# A minibinder for a Bacillales HTH marR-type domain-containing protein

Target sequence: MDKIPSKEDYQELAEFRYRLRKFLHFSELAATEVGITPHQHQLLLSIAGFPDREWMTPTEIAERLQIRHHSALGLIQRCEKINLVRRFDNPSDRRSVCVELTKTGQEILERLTIRHQSELRRLGLSHRNFMVKDIIGTTDSSV

Starting binder sequence: NNSSYEGLSPEELEALKKKVQFLSDLAQEKIDEIEEPGMPEAHEEATKELEEIQKIEDLQEKKAALEEFVEKLKAILQ

Predicted starting complex, target first:
Amino acid sequence: MDKIPSKEDYQELAEFRYRLRKFLHFSELAATEVGITPHQHQLLLSIAGFPDREWMTPTEIAERLQIRHHSALGLIQRCEKINLVRRFDNPSDRRSVCVELTKTGQEILERLTIRHQSELRRLGLSHRNFMVKDIIGTTDSSV
Amino acid sequence: NNSSYEGLSPEELEALKKKVQFLSDLAQEKIDEIEEPGMPEAHEEATKELEEIQKIEDLQEKKAALEEFVEKLKAILQ
Repeated sequence: MDKIPSKEDYQELAEFRYRLRKFLHFSELAATEVGITPHQHQLLLSIAGFPDREWMTPTEIAERLQIRHHSALGLIQRCEKINLVRRFDNPSDRRSVCVELTKTGQEILERLTIRHQSELRRLGLSHRNFMVKDIIGTTDSSV
Repeated sequence: NNSSYEGLSPEELEALKKKVQFLSDLAQEKIDEIEEPGMPEAHEEATKELEEIQKIEDLQEKKAALEEFVEKLKAILQ
């Protein structure tokens, strides 16, 4: 029989969700202040943080952002139009397109990331440690 | 030629162009968030409305239209 959640389990999940909502609201406002949309910011961050590579395909972008493939293509085009990213042909698979950050995109992302790291500390969320430790430390994998 | 925006410095005109571009991108992003299978008429109507707004040549007028349109999209997505 699975363990029934305790009051403490509810408190931890509720507090995490509350702080996450505050962080996401902060993130939206921060992106707006530098002149990019929330999804444009998420695209830049996803590429920069993608494991073992400095580029992503449109299919990978759609999956990471949890948007439709067509929407990912449009997002990439809009980011390219304002010089945040560029596309190039995949040298290992000429049928696929790679998307990478421009210097401008990297500079904007760097400034936003510094602000986001400061906000994570203010909210009591250690970006890596909170997400990893909280997930690994719970007995409920459904979270 | 940007002579239709007389009275703005080159810097002010560039800032206006960037604001219009940002609002256009935000509007499209919110249109993409409309759940197409559940709201195909709303998605189609919003897409057509943005297309008409993009035809506006006066950047100040386009900016105002986009601001109003973004608020409308936010209301739909609530």

The structures and outcomes described here are all model-based predictions, untested by experiment.

## Round 1

The replacement p.Leu26Val falls in the binder's helix 2, where leucine rests against target Thr37. It seems from the prediction that the variant binds less strongly than the starting design, which remains the reference.

Valine only grazes Thr37, probably because it is one carbon shorter. Binder Glu29 gains packing against that threonine, while binder Glu33 loses its contact with target His39.

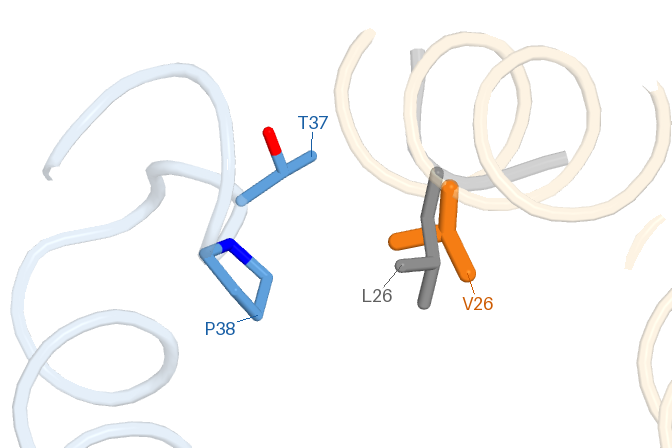
The site of p.Leu26Val near target Thr37 and Pro38, with the old side chain in gray, the new one in orange and target residues in blue. Here and below, any dashes link polar atoms that lie close in one sampled model; only those that persist from model to model count as bonds in the text.

## Round 2

In helix 3, p.Ala42Pro changes a residue with no steady target contact. The predicted verdict is an improved binder, and this variant becomes the reference.

Proline makes no lasting contact either. Its ring restricts the backbone and may influence the binder's fold, but the contacts do not explain the gain.

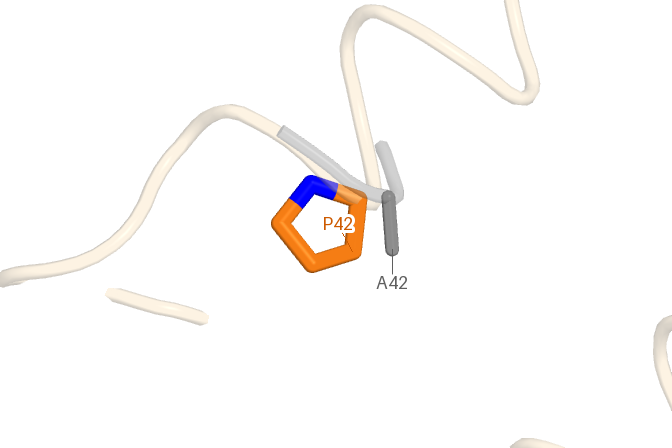
The site of p.Ala42Pro, with no target residue close enough to draw.

## Round 3

The combination p.Gln21Glu/p.Leu26Ile/p.Glu33Gln lies along helix 2. Gln21 brushes target Lys81 and Ile82, Leu26 meets Thr37, and Glu33 lightly touches His39. The modelled interface is likely far worse than that of the reference.

All three new residues keep essentially the same contacts. Rearranged charges or isoleucine's lower preference for helices might contribute, but the cause is unresolved.

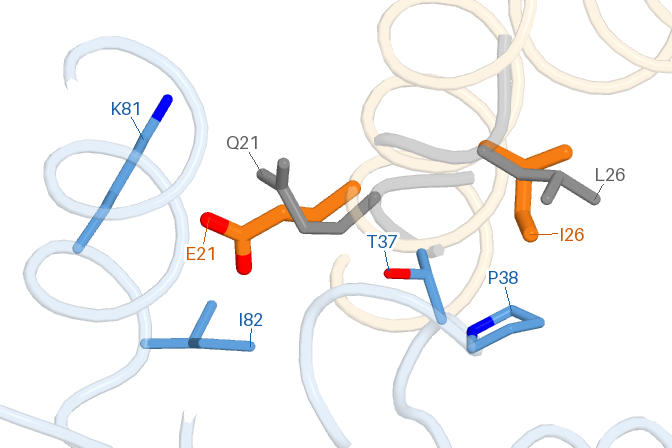
The replacements p.Gln21Glu/p.Leu26Ile near target Thr37, Pro38, Lys81 and Ile82.

## Round 4

This round tests p.Phe22Ala/p.Glu29Asn/p.Glu33Tyr. Phe22 lies across target Thr32, Gly35, Ile36 and Thr37. Glu29 hydrogen-bonds to target Thr37 and His39, including the latter's backbone, and Glu33 skims His39. The predicted binding outlook is strongly negative.

The variant cannot be placed on the target with confidence. Alanine removes a broad aromatic surface, while asparagine is shorter than glutamate and uncharged. Either could undermine the interface, as could the bulky tyrosine.

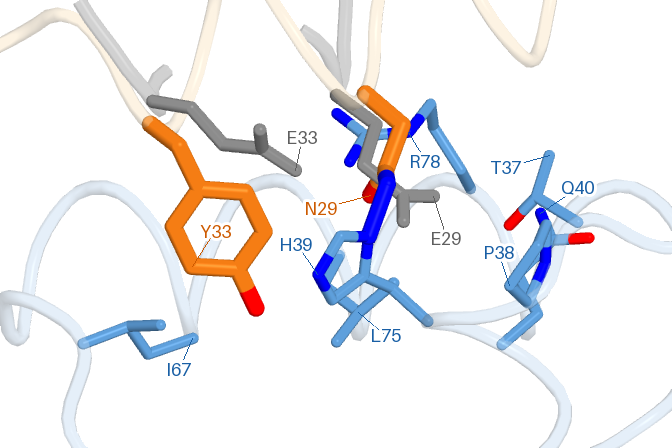
The replacements p.Glu29Asn/p.Glu33Tyr, with target residues including Thr37, His39, Gln40 and Arg78.

## Round 5

In p.Phe22Val/p.Leu26Val/p.Glu29Leu, three binder residues that all touch target Thr37 change together, Glu29 also being bonded to His39. I read the prediction as a large loss for binding.

Again no reliable binding arrangement emerges. Leucine's side chain cannot form hydrogen bonds, and both valines have less reach than their predecessors, so the losses plausibly compound.

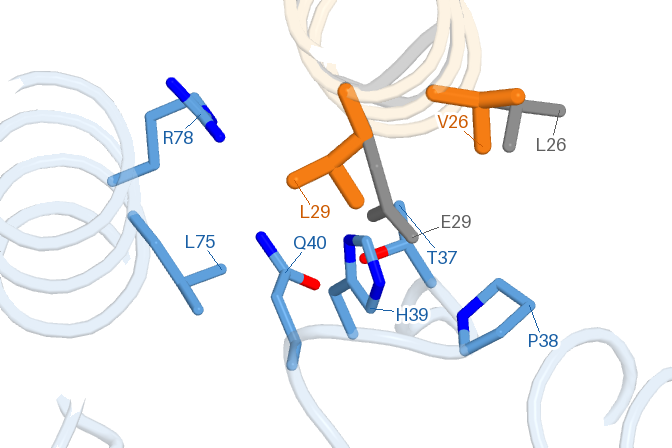
The replacements p.Leu26Val/p.Glu29Leu laid onto the earlier design's pose, near target Thr37, Pro38, His39 and Gln40.

## Round 6

The pair p.Phe22Val/p.Glu35Arg alters the ring covering target Thr32 and Gly35 to Thr37, and a glutamate salt-bridged to target Arg68. The variant appears, by computation, to bind less strongly than the reference.

Val22 retains Thr32 and Gly35 but misses Ile36 and Thr37, and binder Leu26 also loses Thr37. Arg35 finds no steady partner. Reduced packing and a positive charge near Arg68 are both plausible causes.

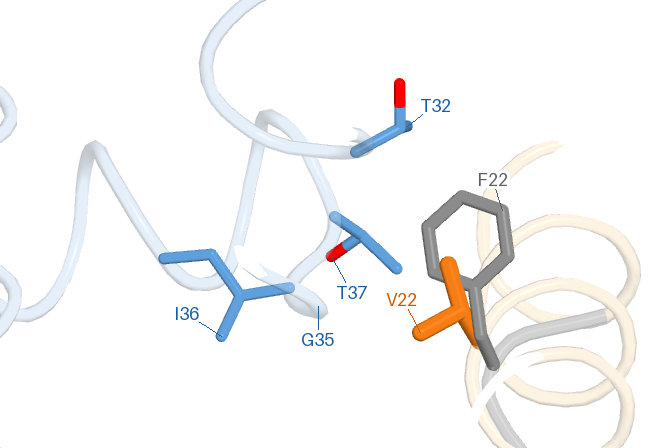
The site of p.Phe22Val beside target Thr32, Gly35, Ile36 and Thr37.

## Round 7

The replacements p.Glu33Asp/p.Glu35Ile affect a marginal contact with target His39 and the salt bridge to target Arg68. The computed verdict is an impaired binder.

Asp33 still brushes His39, whereas Ile35 has no steady target contact. A hydrocarbon side chain cannot pair with arginine's charge, making the missing bridge the likelier explanation, though neither change is isolated.

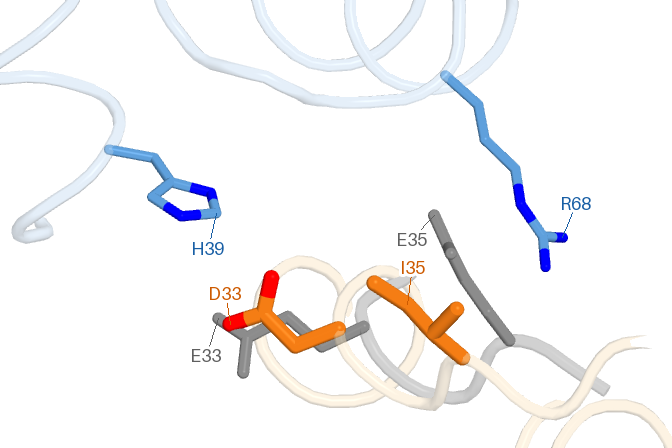
The replacements p.Glu33Asp/p.Glu35Ile near target His39 and Arg68.

## Round 8

With p.Phe22Leu/p.Leu26Phe, two binder side chains trade places: the ring spanning target Thr32 and Gly35 to Thr37, and the leucine against Thr37. The predicted interface is likely worse than the reference's.

Leu22 keeps the same partners, but Phe26 leaves Thr37 for target Glu28 and Pro38. Binder Lys74 gains a salt bridge to that glutamate. New contacts need not mean a better fit, and each position may prefer its original shape.

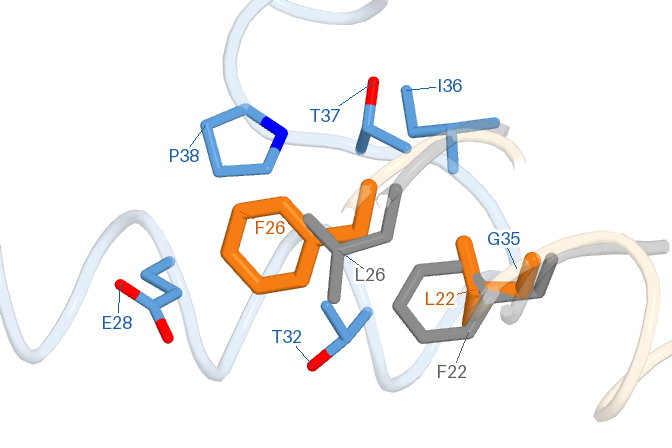
The replacements p.Phe22Leu/p.Leu26Phe, with target residues including Glu28, Thr32, Thr37 and Pro38.

## Round 9

In the binder's helix 4, p.Glu68Ala removes a charge that has no steady target partner. The modelled outlook is likely neutral, and the reference is retained.

Alanine also makes no lasting contact, consistent with a position that contributes little to recognition.

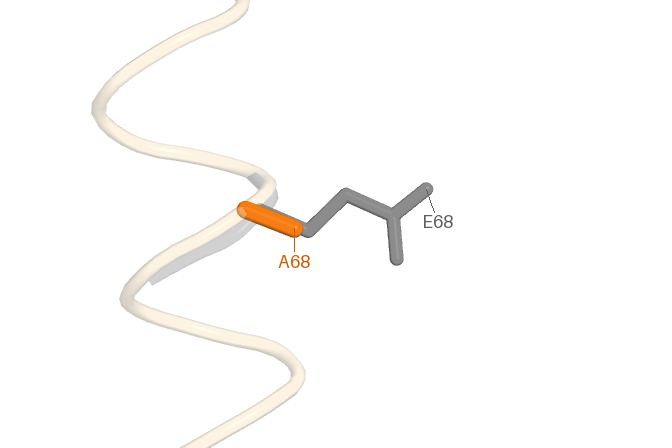
The site of p.Glu68Ala, with no target residue within drawing distance.

## Round 10

The pair p.Lys48Ala/p.Phe69Leu changes residues in helices 3 and 4, neither in steady contact with the target. As I see it, this is a predicted gain for binding, and both replacements join Pro42 in the reference.

Neither new residue engages the target, but binder Glu35 gains a backbone hydrogen bond with target Arg68. An adjustment within the binder may position helix 2 better, although which replacement would cause it is unknown.

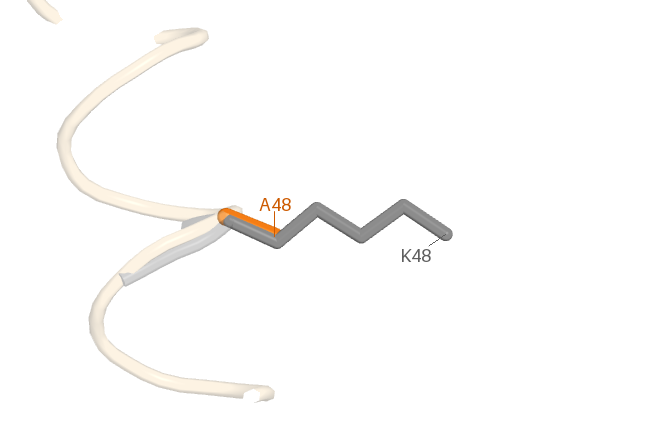
The site of p.Lys48Ala, with no target residue near enough to show.

## Round 11

This round combines p.Tyr5Asp/p.Glu33Met/p.Gln60Asn. Glu33 now packs against target His39, while Tyr5 in helix 1 and Gln60 in helix 4 have no steady target contacts. The model suggests weaker binding than the reference achieves.

Met33 preserves the His39 contact, and Asp5 and Asn60 acquire none. Binder Glu35 loses its packing against target Arg68, hinting at an indirect effect whose source is unclear.

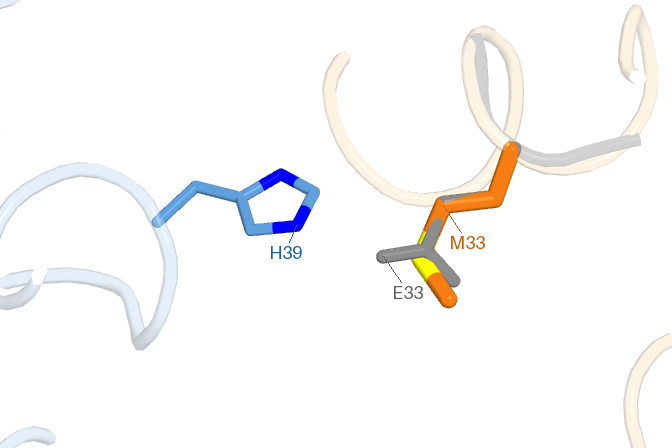
The site of p.Glu33Met beside target His39.

## Round 12

The pair p.Gln21Phe/p.Phe22Ile changes neighbors that rest on target Lys81 and on Thr32 and Gly35 to Thr37, respectively. The predicted verdict is a severely impaired binder.

Phe21 meets target Ile82 instead of Lys81, and Ile22 holds only Gly35 and Ile36, although binder Glu29 gains packing on Thr37. Like valine, isoleucine branches close to the backbone and seems unable to cover the whole patch. Phe21 may share responsibility.

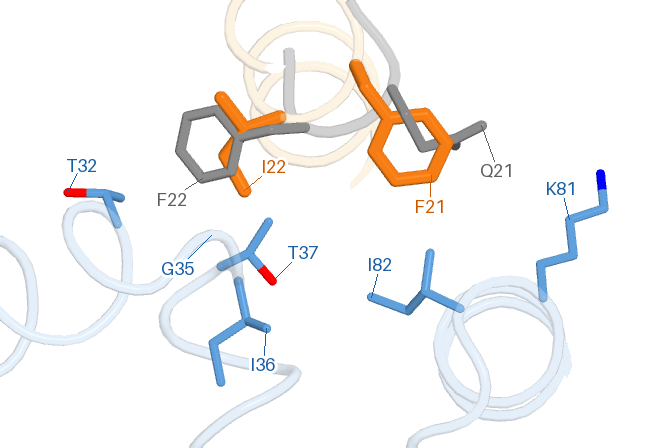
The replacements p.Gln21Phe/p.Phe22Ile, with target Thr32, Gly35 to Thr37, Lys81 and Ile82.

## Round 13

In p.Leu26Phe/p.Glu33Ala/p.Glu35Asp, the original residues touch target Thr37, His39 and Arg68, respectively, with Glu35 hydrogen-bonding to both Arg68 and His70. The computed interface is likely far worse than the reference's.

Phe26 touches Thr37 and Pro38, while Ala33 loses His39. Asp35 forms a salt bridge with Arg68 but lacks the backbone hydrogen bond and the link to His70. This suggests that length matters alongside charge, though all three changes could contribute.

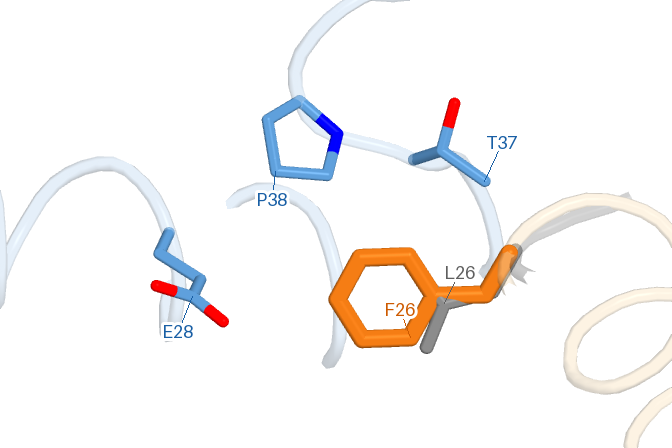
The site of p.Leu26Phe near target Glu28, Thr37 and Pro38.

## Round 14

The pair p.Glu29Leu/p.Glu35Asp alters two hydrogen-bonding glutamates, one attached to target Thr37 and His39, the other to Arg68 and His70. The outlook for binding is predicted to be strongly negative.

No dependable pose is found. Asp35 still allowed one in round 13, whereas every variant lacking Glu29 has gone without. This implicates Glu29 as an anchor, although it is never replaced alone.

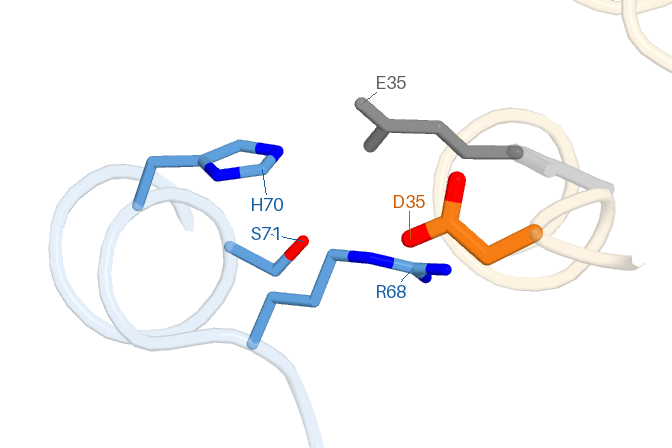
The replacement p.Glu35Asp laid onto the earlier design's pose, near target Arg68, His70 and Ser71.

## Round 15

The replacement p.Glu44Lys reverses a charge in helix 3, at a position without steady target contact. My reading of the model is a loss for binding.

Lysine gains no partner, so the contacts offer no explanation. Altered charge interactions within the binder, or at long range with the target, are possible.

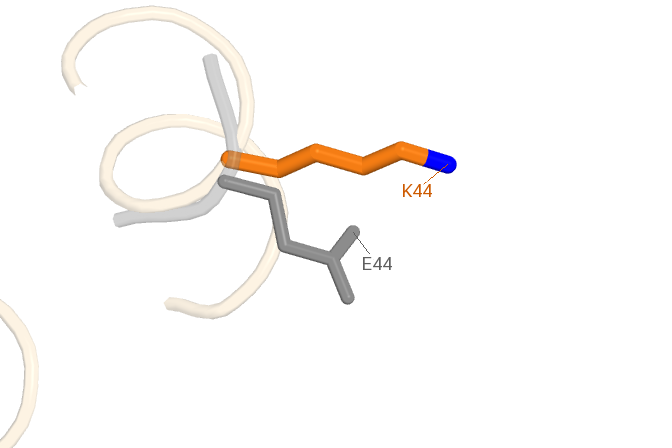
The site of p.Glu44Lys, with no target residue in drawing range.

## Round 16

The combination p.Glu33Met/p.Pro37Ala/p.Gln60Asn involves Glu33 against target His39, Pro37 of helix 2 against target Arg68, and Gln60, which has no steady target contact. The variant seems, in the model, to bind more strongly than the reference and takes its place.

Met33 keeps His39, while Ala37 and Asn60 make no lasting contacts. Binder Glu36 gains packing against target Ile67 and Arg68, plus a hydrogen bond to the Arg68 backbone. Removing proline may free this stretch to settle against the target loop. Round 11 shares Met33 and Asn60, which points toward Ala37, but its additional Asp5 prevents firm attribution.

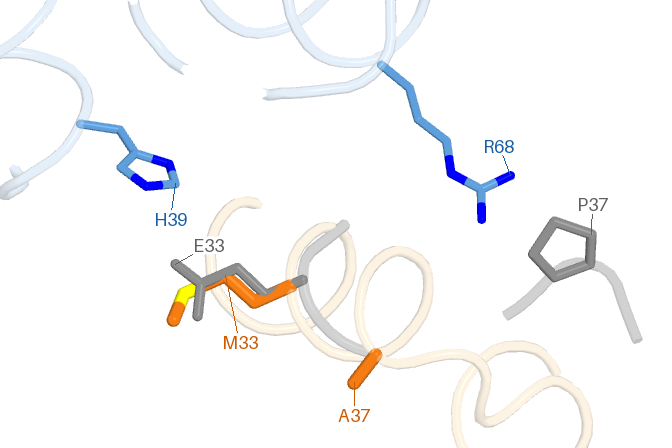
The replacements p.Glu33Met/p.Pro37Ala near target His39 and Arg68.

## Round 17

The pair p.Gln21Trp/p.Glu35Ser changes a light contact with target Lys81 and Ile82 and the hydrogen bonds to target Arg68 and His70. The predicted verdict is an impaired binder, so the reference stands.

Trp21 packs against Lys81 and Ile82, binder Glu29 gains packing on target Thr37, and binder Glu36 bonds to target Ser71. Short, neutral Ser35, however, only brushes Arg68. The lost bonds may outweigh these additions, or tryptophan may itself fit poorly.

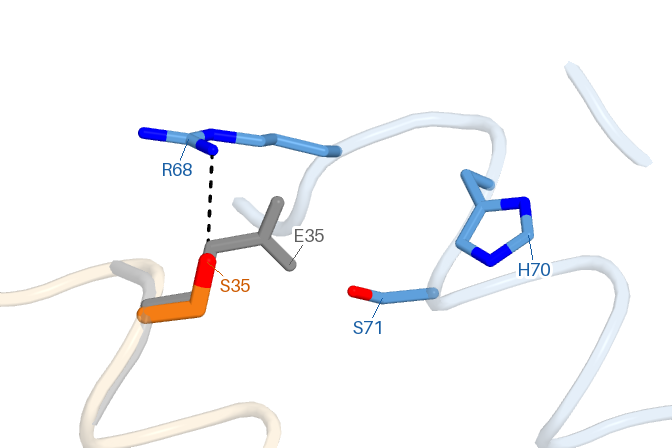
The site of p.Glu35Ser near target Arg68, His70 and Ser71.

## What the target asks of a binder

The best design comes from round 16 and carries p.Glu33Met/p.Pro37Ala/p.Ala42Pro/p.Lys48Ala/p.Gln60Asn/p.Phe69Leu. It has a confidently modelled interface and is predicted to bind far better than the starting design.

Final binder sequence: NNSSYEGLSPEELEALKKKVQFLSDLAQEKIDMIEEAGMPEPHEEATAELEEIQKIEDLNEKKAALEELVEKLKAILQ

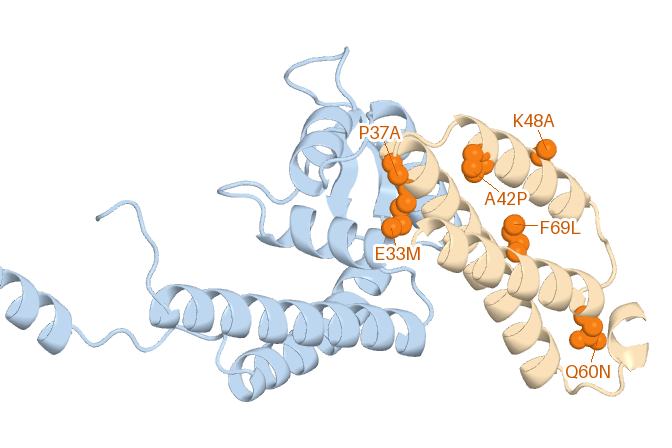
The final complex, with the target in pale blue, the binder in pale orange and side chains that differ from the start as orange spheres.

The predictions favor an interface carried by binder helix 2. At one end, they favor a broad hydrophobic side chain, Phe22, over target Thr32 and Gly35 to Thr37, with Leu26 beside it on Thr37. In the middle, they favor Glu29, whose carboxylate can accept hydrogen bonds from target Thr37 and the His39 backbone. Position 33 packs against His39 as either glutamate or methionine.

At the other end, long acidic side chains appear best suited: binder Glu35 engages target Arg68 and His70, and Glu36 engages Ile67 and Arg68. Binder Asp25, Gln28 and Asp32 gather around target Arg78, with Asp25 also bonding to Gln40 and Asp32 supplying a salt bridge. These three and Glu36 are never varied, so their importance rests on modelled contacts alone.

The predictions disfavor small or β-branched residues at 22, valine at 26, giving up Glu29, and shortening, neutralizing or reversing the charge of Glu35, though most of this evidence comes from combined replacements. Added aromatic bulk at 21 or 26 appears only in poorer variants. The predicted gains all preserve the main anchors and change residues beside or away from them.